Scientist: What is the starting design, and how does it sit on its target, a group-specific protein from Bacillales?

Target: MPLFYYSKKQKIRGWKRQKRKIERWKQAAIDLDIDYIREYQRTNTKLSIPPFYRLIRRNPPSWYNTLLLEAMLEVYMEWHQKMKKENEDFYLKIWLYHPHFIESQIVVAYKDYLHAYDDTFIKRTNSKPFPYHIFQSLQNQLKQFEWELCMNTLYYDESEFTEWIMDGQISEKEVQAIKQKAYDVSSIHLENDTQYLIDKGDVWVGTLSYQD

Starting minibinder, 76 residues: MTEEERIEETFRAIEKEFYRLYREYKRLGEAAEEELRRFALAAKAYVESLPPEYQKKYKILFLDMIDLSGLQHFLR

A model of the two together, with the target as the first chain:
């Protein structure tokens, strides 16, 4: 089974390198800086998907997503144990942008920031179960979480579209297509905030179900 | 223009310049890090200089900018 994104028939190539990148990220992220949290009351960590993210046309292979999610669960659990010791209510959730995992992150907040992220995502009305079966080796761990299916949304205003056009990042035609898509999904929100709500896909928001 | 409008305009300019420097940092690596770090610390100082009634809002926005960019080590 090929392990590089573009090769159908390649043997495991770059596997050790990709595994090392995930391990390095995990080791950097797993030890939550409690002094930082006491001072700033929030932080996050993201696992950037290295070469995969430039290849939007293909999802990462299942084994890579399993390694990423396994590392995220390890970080989450260590953060959970540390935050429990602070003896305060806290926000701690996984924002999982499945299936690409691009920008997926673990977010912690407490005290003044406890509710800062409550409205980050719009819950999808079309409920479906979390896809435990594609992560067979992690299924029992993932079932310890409550997963909420939400819409990955971004709000843009006219000044941001103008900047993107001037920077050559996007064409005016592409902006009109984005505006039309946003209008079709949620024009009421846009009218109140002079922003465009854009549906960019699914995010699973995960929270540990058991507090023991 | 009101004081609140001036502060909002200034902070939006800070966000734009921060992300411009962040893109250069992503492209050039260590060669661009010190300029971005100095800008981030100057932005923090600006927010801390605001009248108290504005500081909470803009401290939150500043910290979101740092955290979403993965630059928490600039503040330690």
């Amino acid at each position: 089974m090929p392990l590089f994104y573009y090769s159908k028939k390649q043997k495991i190539r770059g596997w050790k390198r990709q595994k090392r990148k995930i391990e390095r990220w995990k080791q950097a992220a797993i030890d939550l800086d409690i002094d930082y949290i006491r001072e700033y009351q929030r932080t996050n960590t993201k696992l950037s998907i290295p070469p995969f993210y430039r290849l939007i046309r293909r999802n990462p292979p299942s084994w890579y997503n399993t390694l990423l999610l396994e590392a995220m669960l390890e970080v989450y659990m260590e953060w959970h144990q540390k935050m429990k010791k602070e003896n305060e209510d806290f926000y701690l959730k996984i924002w999982l942008y499945h299936p690409h995992f691009i920008e997926s992150q673990i977010v912690v907040a407490y005290k003044d920031y406890l509710h800062a992220y409550d409205d980050t995502f719009i819950k999808r009305t079309n409920s479906k179960p979390f896809p435990y079966h594609i992560f067979q080796s992690l299924q029992n761990q993932l079932k310890q979480f409550e997963w909420e299916l939400c819409m990955n949304t971004l709000y843009y205003d006219e000044s941001e579209f103008t900047e993107w056009i001037m920077d050559g990042q996007i064409s005016e035609k592409e902006v009109q297509a984005i505006k039309q898509k946003a209008y079709d999904v949620s024009s009421i929100h846009l009218e109140n905030d002079t922003q465009y709500l854009i549906d960019k896909g699914d995010v699973w928001v995960g929270t540990l179900s058991y507090q023991d | 223009m009101t004081e609140e409008e001036r502060i909002e305009e200034t902070f939006r300019a800070i966000e734009k310049e921060f992300y411009r420097l962040y893109r250069e940092y992503k492209r050039l690596g260590e060669a661009a890090e010190e300029e971005l770090r100095r800008f981030a610390l100057a932005a923090k100082a600006y927010v801390e200089s605001l009248p108290p009634e504005y500081q909470k809002k803009y401290k939150i926005l500043f910290l979101d900018m740092i955290d979403l960019s993965g630059l928490q080590h600039f503040l330690r």

Colleague: It docks mainly through helices 3 and 4. Binder I60, L63, Q72 and L75 lie against target tyrosines, while binder D64 and D67 form salt bridges with target R42, and the terminal R76 with target D33 and E39. All structures and outcomes here are computed predictions, untested by experiment.

Scientist: What does the first step, Q72->M, do to binding?

Colleague: It weakens predicted binding. Binder Q72 rests on target Y36 and hydrogen-bonds to T43, whereas the methionine variant has no reliable placement. Glutamine's particular shape and polarity may suit this spot.

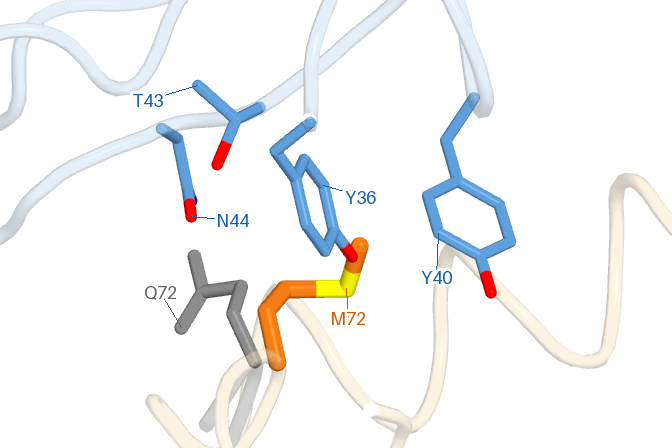
Q72->M laid onto the earlier pose, with the old side chain gray, the new one orange, and target Y36, Y40, T43 and N44 blue. Each close-up shows one of several predicted models, with close polar atoms joined by dashes; the text counts only contacts that most of the models share.

Scientist: Is K44->Y + L63->W + R76->V beneficial, detrimental or neutral?

Colleague: Detrimental, by prediction. Binder K44 grazes target Y40, L63 packs against it, and R76 pairs with target acids. The variant's pose is uncertain. Crowding near Y40 or the lost charge could be responsible.

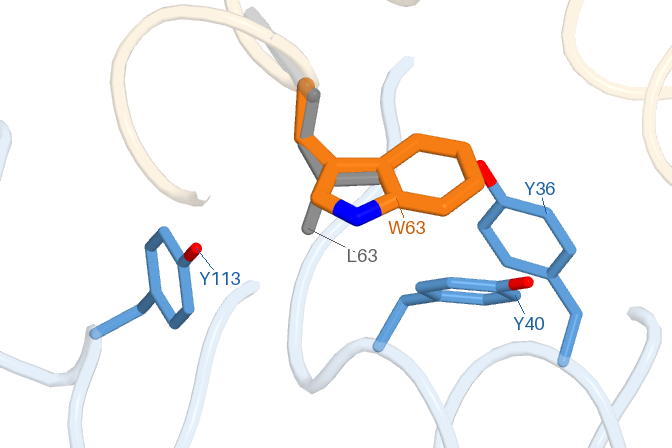
L63->W laid onto the earlier pose, beside target Y36, Y40 and Y113.

Scientist: True or false: R76->F would boost affinity.

Colleague: False; predicted affinity goes down. Besides its salt bridges, binder R76 leans on target D35 and Y36. Phenylalanine yields no dependable pose, plausibly because an uncharged ring cannot complement this acidic patch.

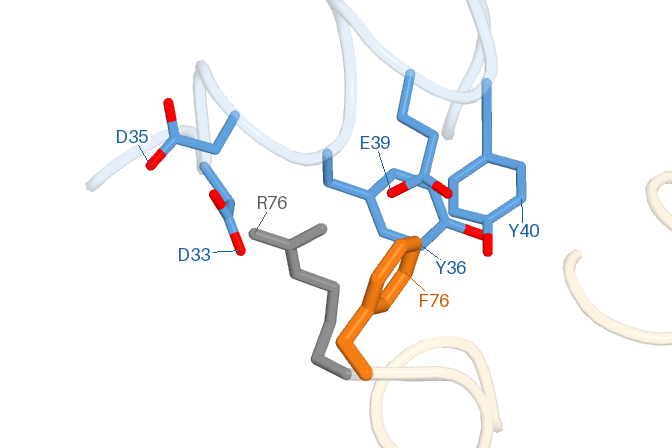
R76->F laid onto the earlier pose, near target D33, D35, Y36 and E39.

Scientist: How does Q72->I affect binding?

Colleague: Modelled binding weakens. Where glutamine meets target Y36 and T43, isoleucine leaves the docking unresolved. With methionine also losing, hydrophobicity alone seems insufficient here.

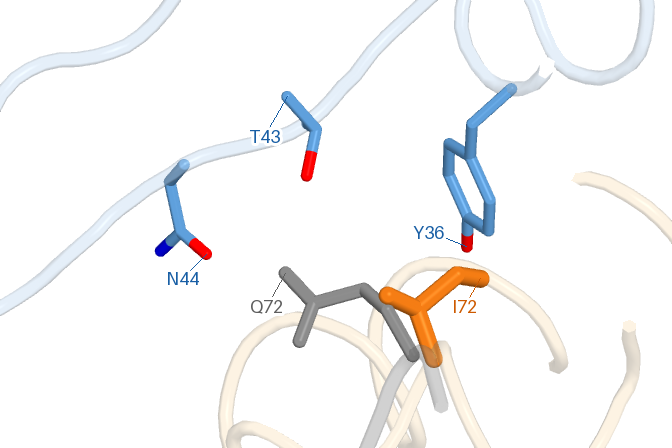
Q72->I laid onto the earlier pose, with target Y36, T43 and N44.

Scientist: Which label fits L75->K?

Colleague: Detrimental in the predictions, so the starting design remains the running best. Binder L75 nestles against target Y36 and Y40, and the lysine variant finds no clear seat. A charge probably suits those rings less than leucine does.

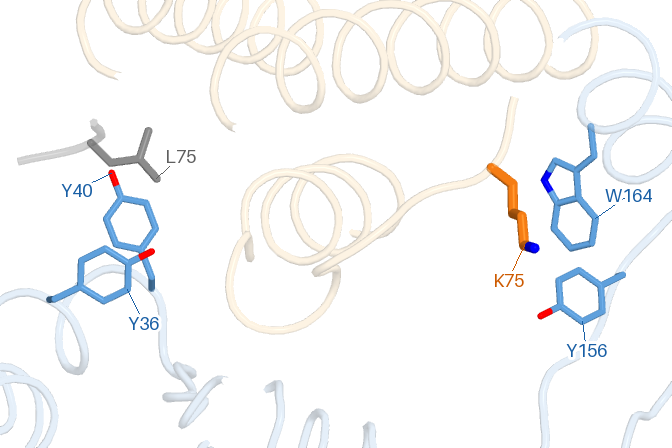
L75->K laid onto the earlier pose, among target Y36, Y40, Y156 and W164.

Scientist: Would E15->K + K44->V raise affinity?

Colleague: Yes, predicted affinity rises sharply, and both replacements carry forward. On binder helix 1, E15 has no stable partner, but K15 forms salt bridges with target D157 and E160. On helix 2, V44 gives up lysine's faint touch on target Y40. Elsewhere, binder K56, K59 and I60 gain packing on target Y113, Y40 and Y117 respectively, while Q72 loses its hydrogen bond to T43. Reversing the charge beside two acids is a likely explanation, but neither replacement is isolated.

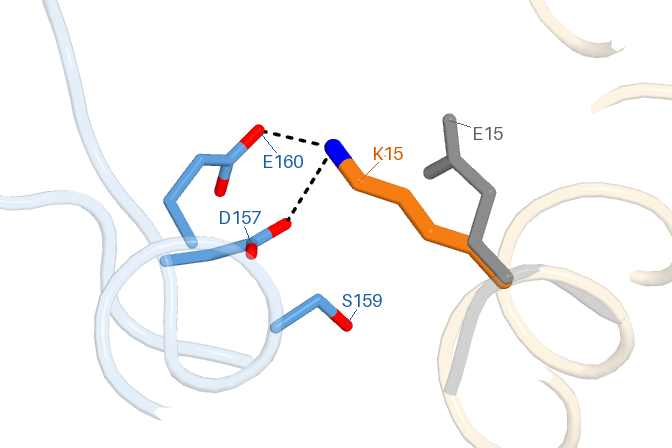
E15->K near target D157, S159 and E160, with the old binder laid onto the new pose.

Scientist: What happens to binding with Q72->H?

Colleague: It is predicted to weaken greatly. Binder Q72 now only packs against target Y36, yet histidine leaves no trustworthy pose. The earlier hydrogen bond therefore cannot fully explain the preference for glutamine; shape may matter too.

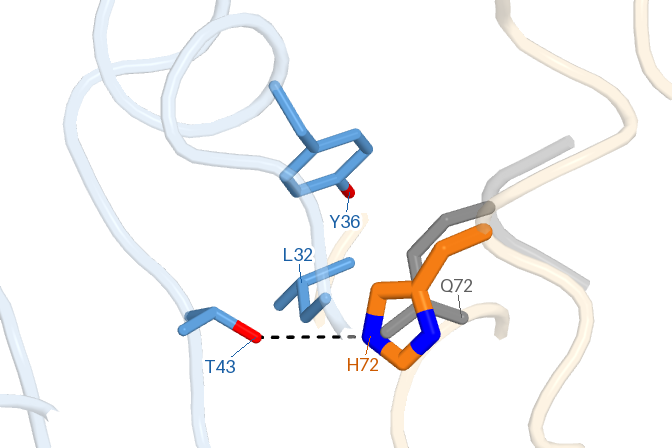
Q72->H beside target L32, Y36 and T43.

Scientist: How would you label E9->N + Y22->N + D67->L?

Colleague: Strongly detrimental, as computed. Binder E9 and Y22 make no lasting target contact, but D67 pairs with target R42, hydrogen-bonds to Y36 and T43, and touches N44. The variant cannot be placed with confidence. Leucine cannot supply those polar bonds, though the asparagines might also unsettle helix 1.

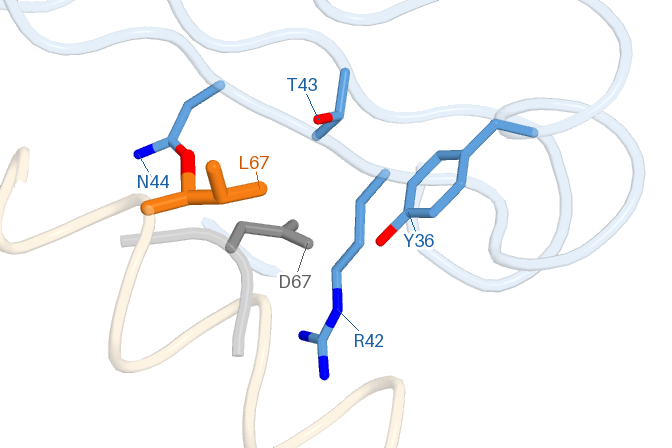
D67->L among target Y36, R42, T43 and N44.

Scientist: True or false: K56->M would increase affinity.

Colleague: True, predicted affinity goes up, making this the running best. Binder K56 hydrogen-bonds to the backbone of target D112 and lies against Y113; methionine packs against both Y113 and A116. Binder L63 also gains contact with target R42, although I60 loses Y117, L68 loses N44, and D67 loses its hydrogen bond to Y36. A flexible nonpolar chain seems to fit the tyrosine and alanine surface better.

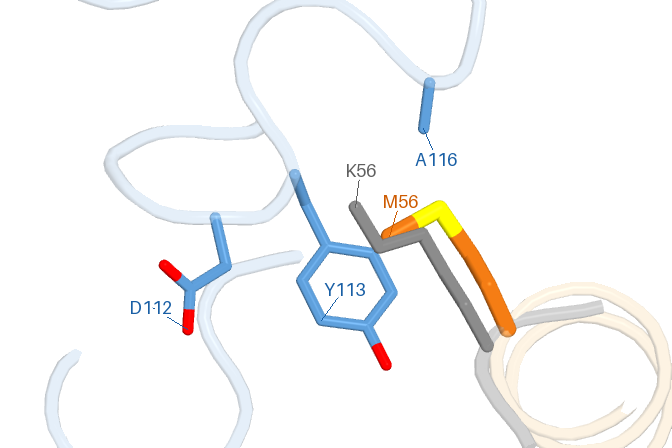
K56->M with target D112, Y113 and A116.

Scientist: What does K59->N + L63->Y do to binding?

Colleague: Expected binding falls steeply. Binder K59 and L63 both rest on target Y40, with L63 also against R42, and the variant's position is unclear. Asparagine may be too short or tyrosine too bulky; this step cannot separate them.

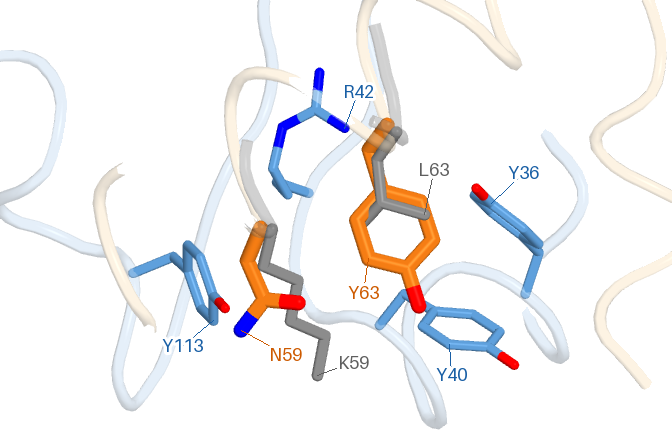
K59->N + L63->Y laid onto the earlier pose, near target Y36, Y40, R42 and Y113.

Scientist: Choose a label for Y19->H + K59->Y + D67->H.

Colleague: Heavily detrimental, by prediction. Beforehand, binder Y19 touches target S159 and E163, K59 touches Y40, and D67 engages R42, T43 and N44. Afterwards, no convincing pose emerges. Losing the aspartate is again a suspect, but it shares the step with other replacements.

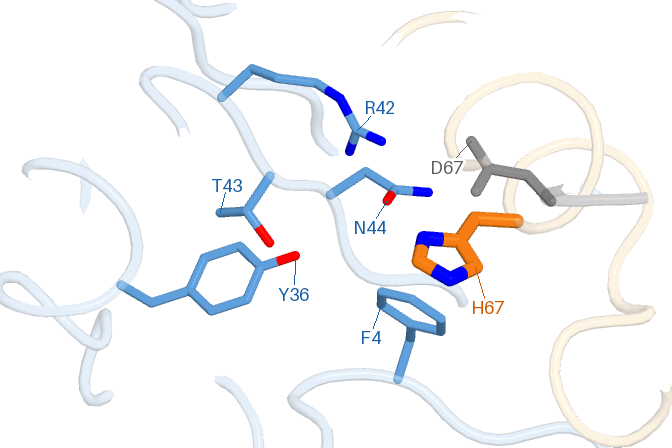
D67->H near target Y36, R42, T43 and N44.

Scientist: Would R12->H + V44->K + S69->N boost affinity?

Colleague: Yes, modelled affinity rises, and all three enter the running best. Binder position 12 trades a glancing contact with target N192 for one with D157. The restored K44 packs against target Y40, which valine only grazes, and N69 brushes E163, where serine has no steady partner. Binder K15 renews its salt bridge to target E160, I60 its packing on Y117, and D67 its hydrogen bond to Y36. Meanwhile K59 leaves Y40 and D67 leaves N44. No single replacement can take the credit.

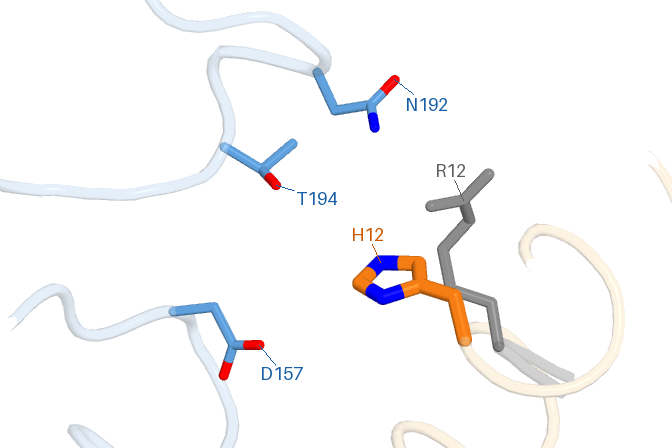
R12->H beside target D157, N192 and T194.

Scientist: How does binding respond to K15->N + I60->Q + Q72->N?

Colleague: It weakens greatly in the predictions. Binder K15 pairs with target D157 and E160, I60 sits against Y113 and Y117, and Q72 against Y36. The variant has no reliable docking. Lost charge, added polarity and shorter reach could each contribute.

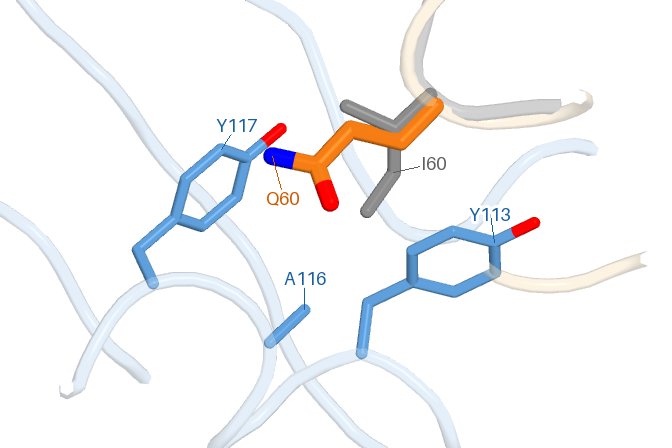
I60->Q laid onto the earlier pose, with target Y113, A116 and Y117.

Scientist: Is A32->G beneficial, detrimental or neutral?

Colleague: About neutral, as computed, so the running best keeps alanine. Neither residue holds a target contact from this spot on helix 2, which may explain the indifference. Binder Y19 shifts its packing from target S159 to E163.

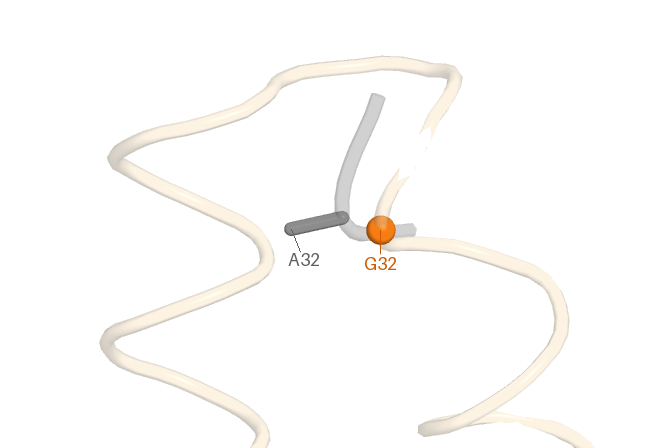
A32->G, with no target residue close enough to be drawn.

Scientist: True or false: D64->T + R76->Y would improve affinity.

Colleague: False; predicted affinity drops sharply. Binder D64 forms a salt bridge with target R42 and a hydrogen bond with N44, while R76 pairs with D33. The variant's placement is unresolved, perhaps because both replacements remove a complementary charge.

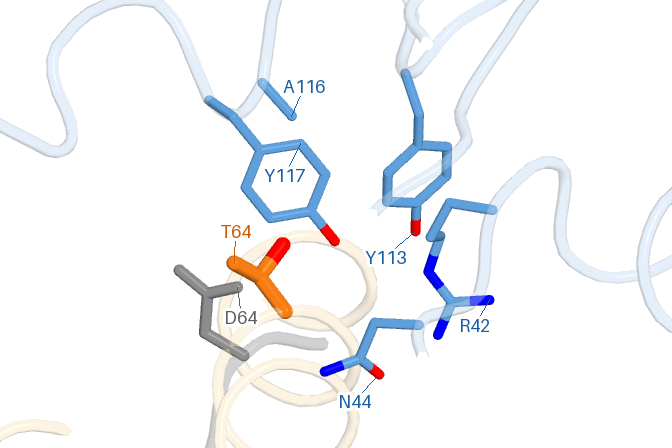
D64->T near target R42, N44, Y113 and Y117.

Scientist: Which design is best overall?

Colleague: The one carrying R12->H + E15->K + K56->M + S69->N, with position 44 back to its original lysine. It is predicted to bind far better than the start, with a confidently modelled interface.

Final design: MTEEERIEETFHAIKKEFYRLYREYKRLGEAAEEELRRFALAAKAYVESLPPEYQMKYKILFLDMIDLNGLQHFLR

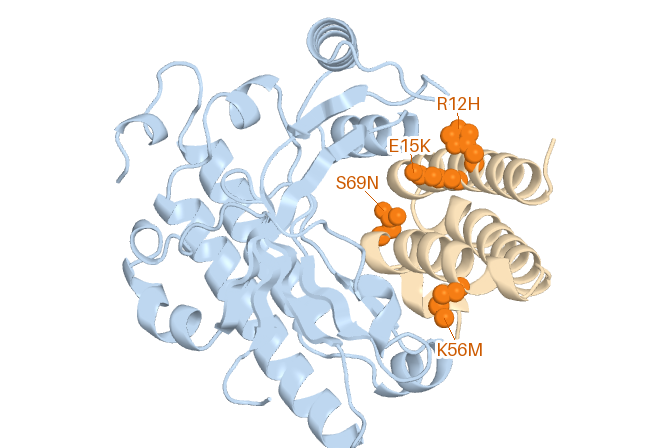
The final complex, with the target pale blue, the binder pale orange, and side chains that differ from the start as orange spheres.

Scientist: So what does this target want from a binder?

Colleague: The predictions favor nonpolar packing on its tyrosines: binder M56 and I60 on target Y113, I60 also on Y117, L63 on Y40, and L75 on Y36 and Y40. They also favor matched charges: binder D64 and D67 at target R42, K15 at D157 and E160, and R76 at D33. Glutamine is preferred at binder position 72. Binder Y19, R23 and K26 extend the interface over target S159, T162 and M166, though no step isolates their value.

Single replacements argue against methionine, isoleucine or histidine at 72, lysine at 75 and phenylalanine at 76. Combined steps suggest, less firmly, avoiding large aromatics at 63, a polar side chain at 60, and loss of charge at 15, 64 or 67.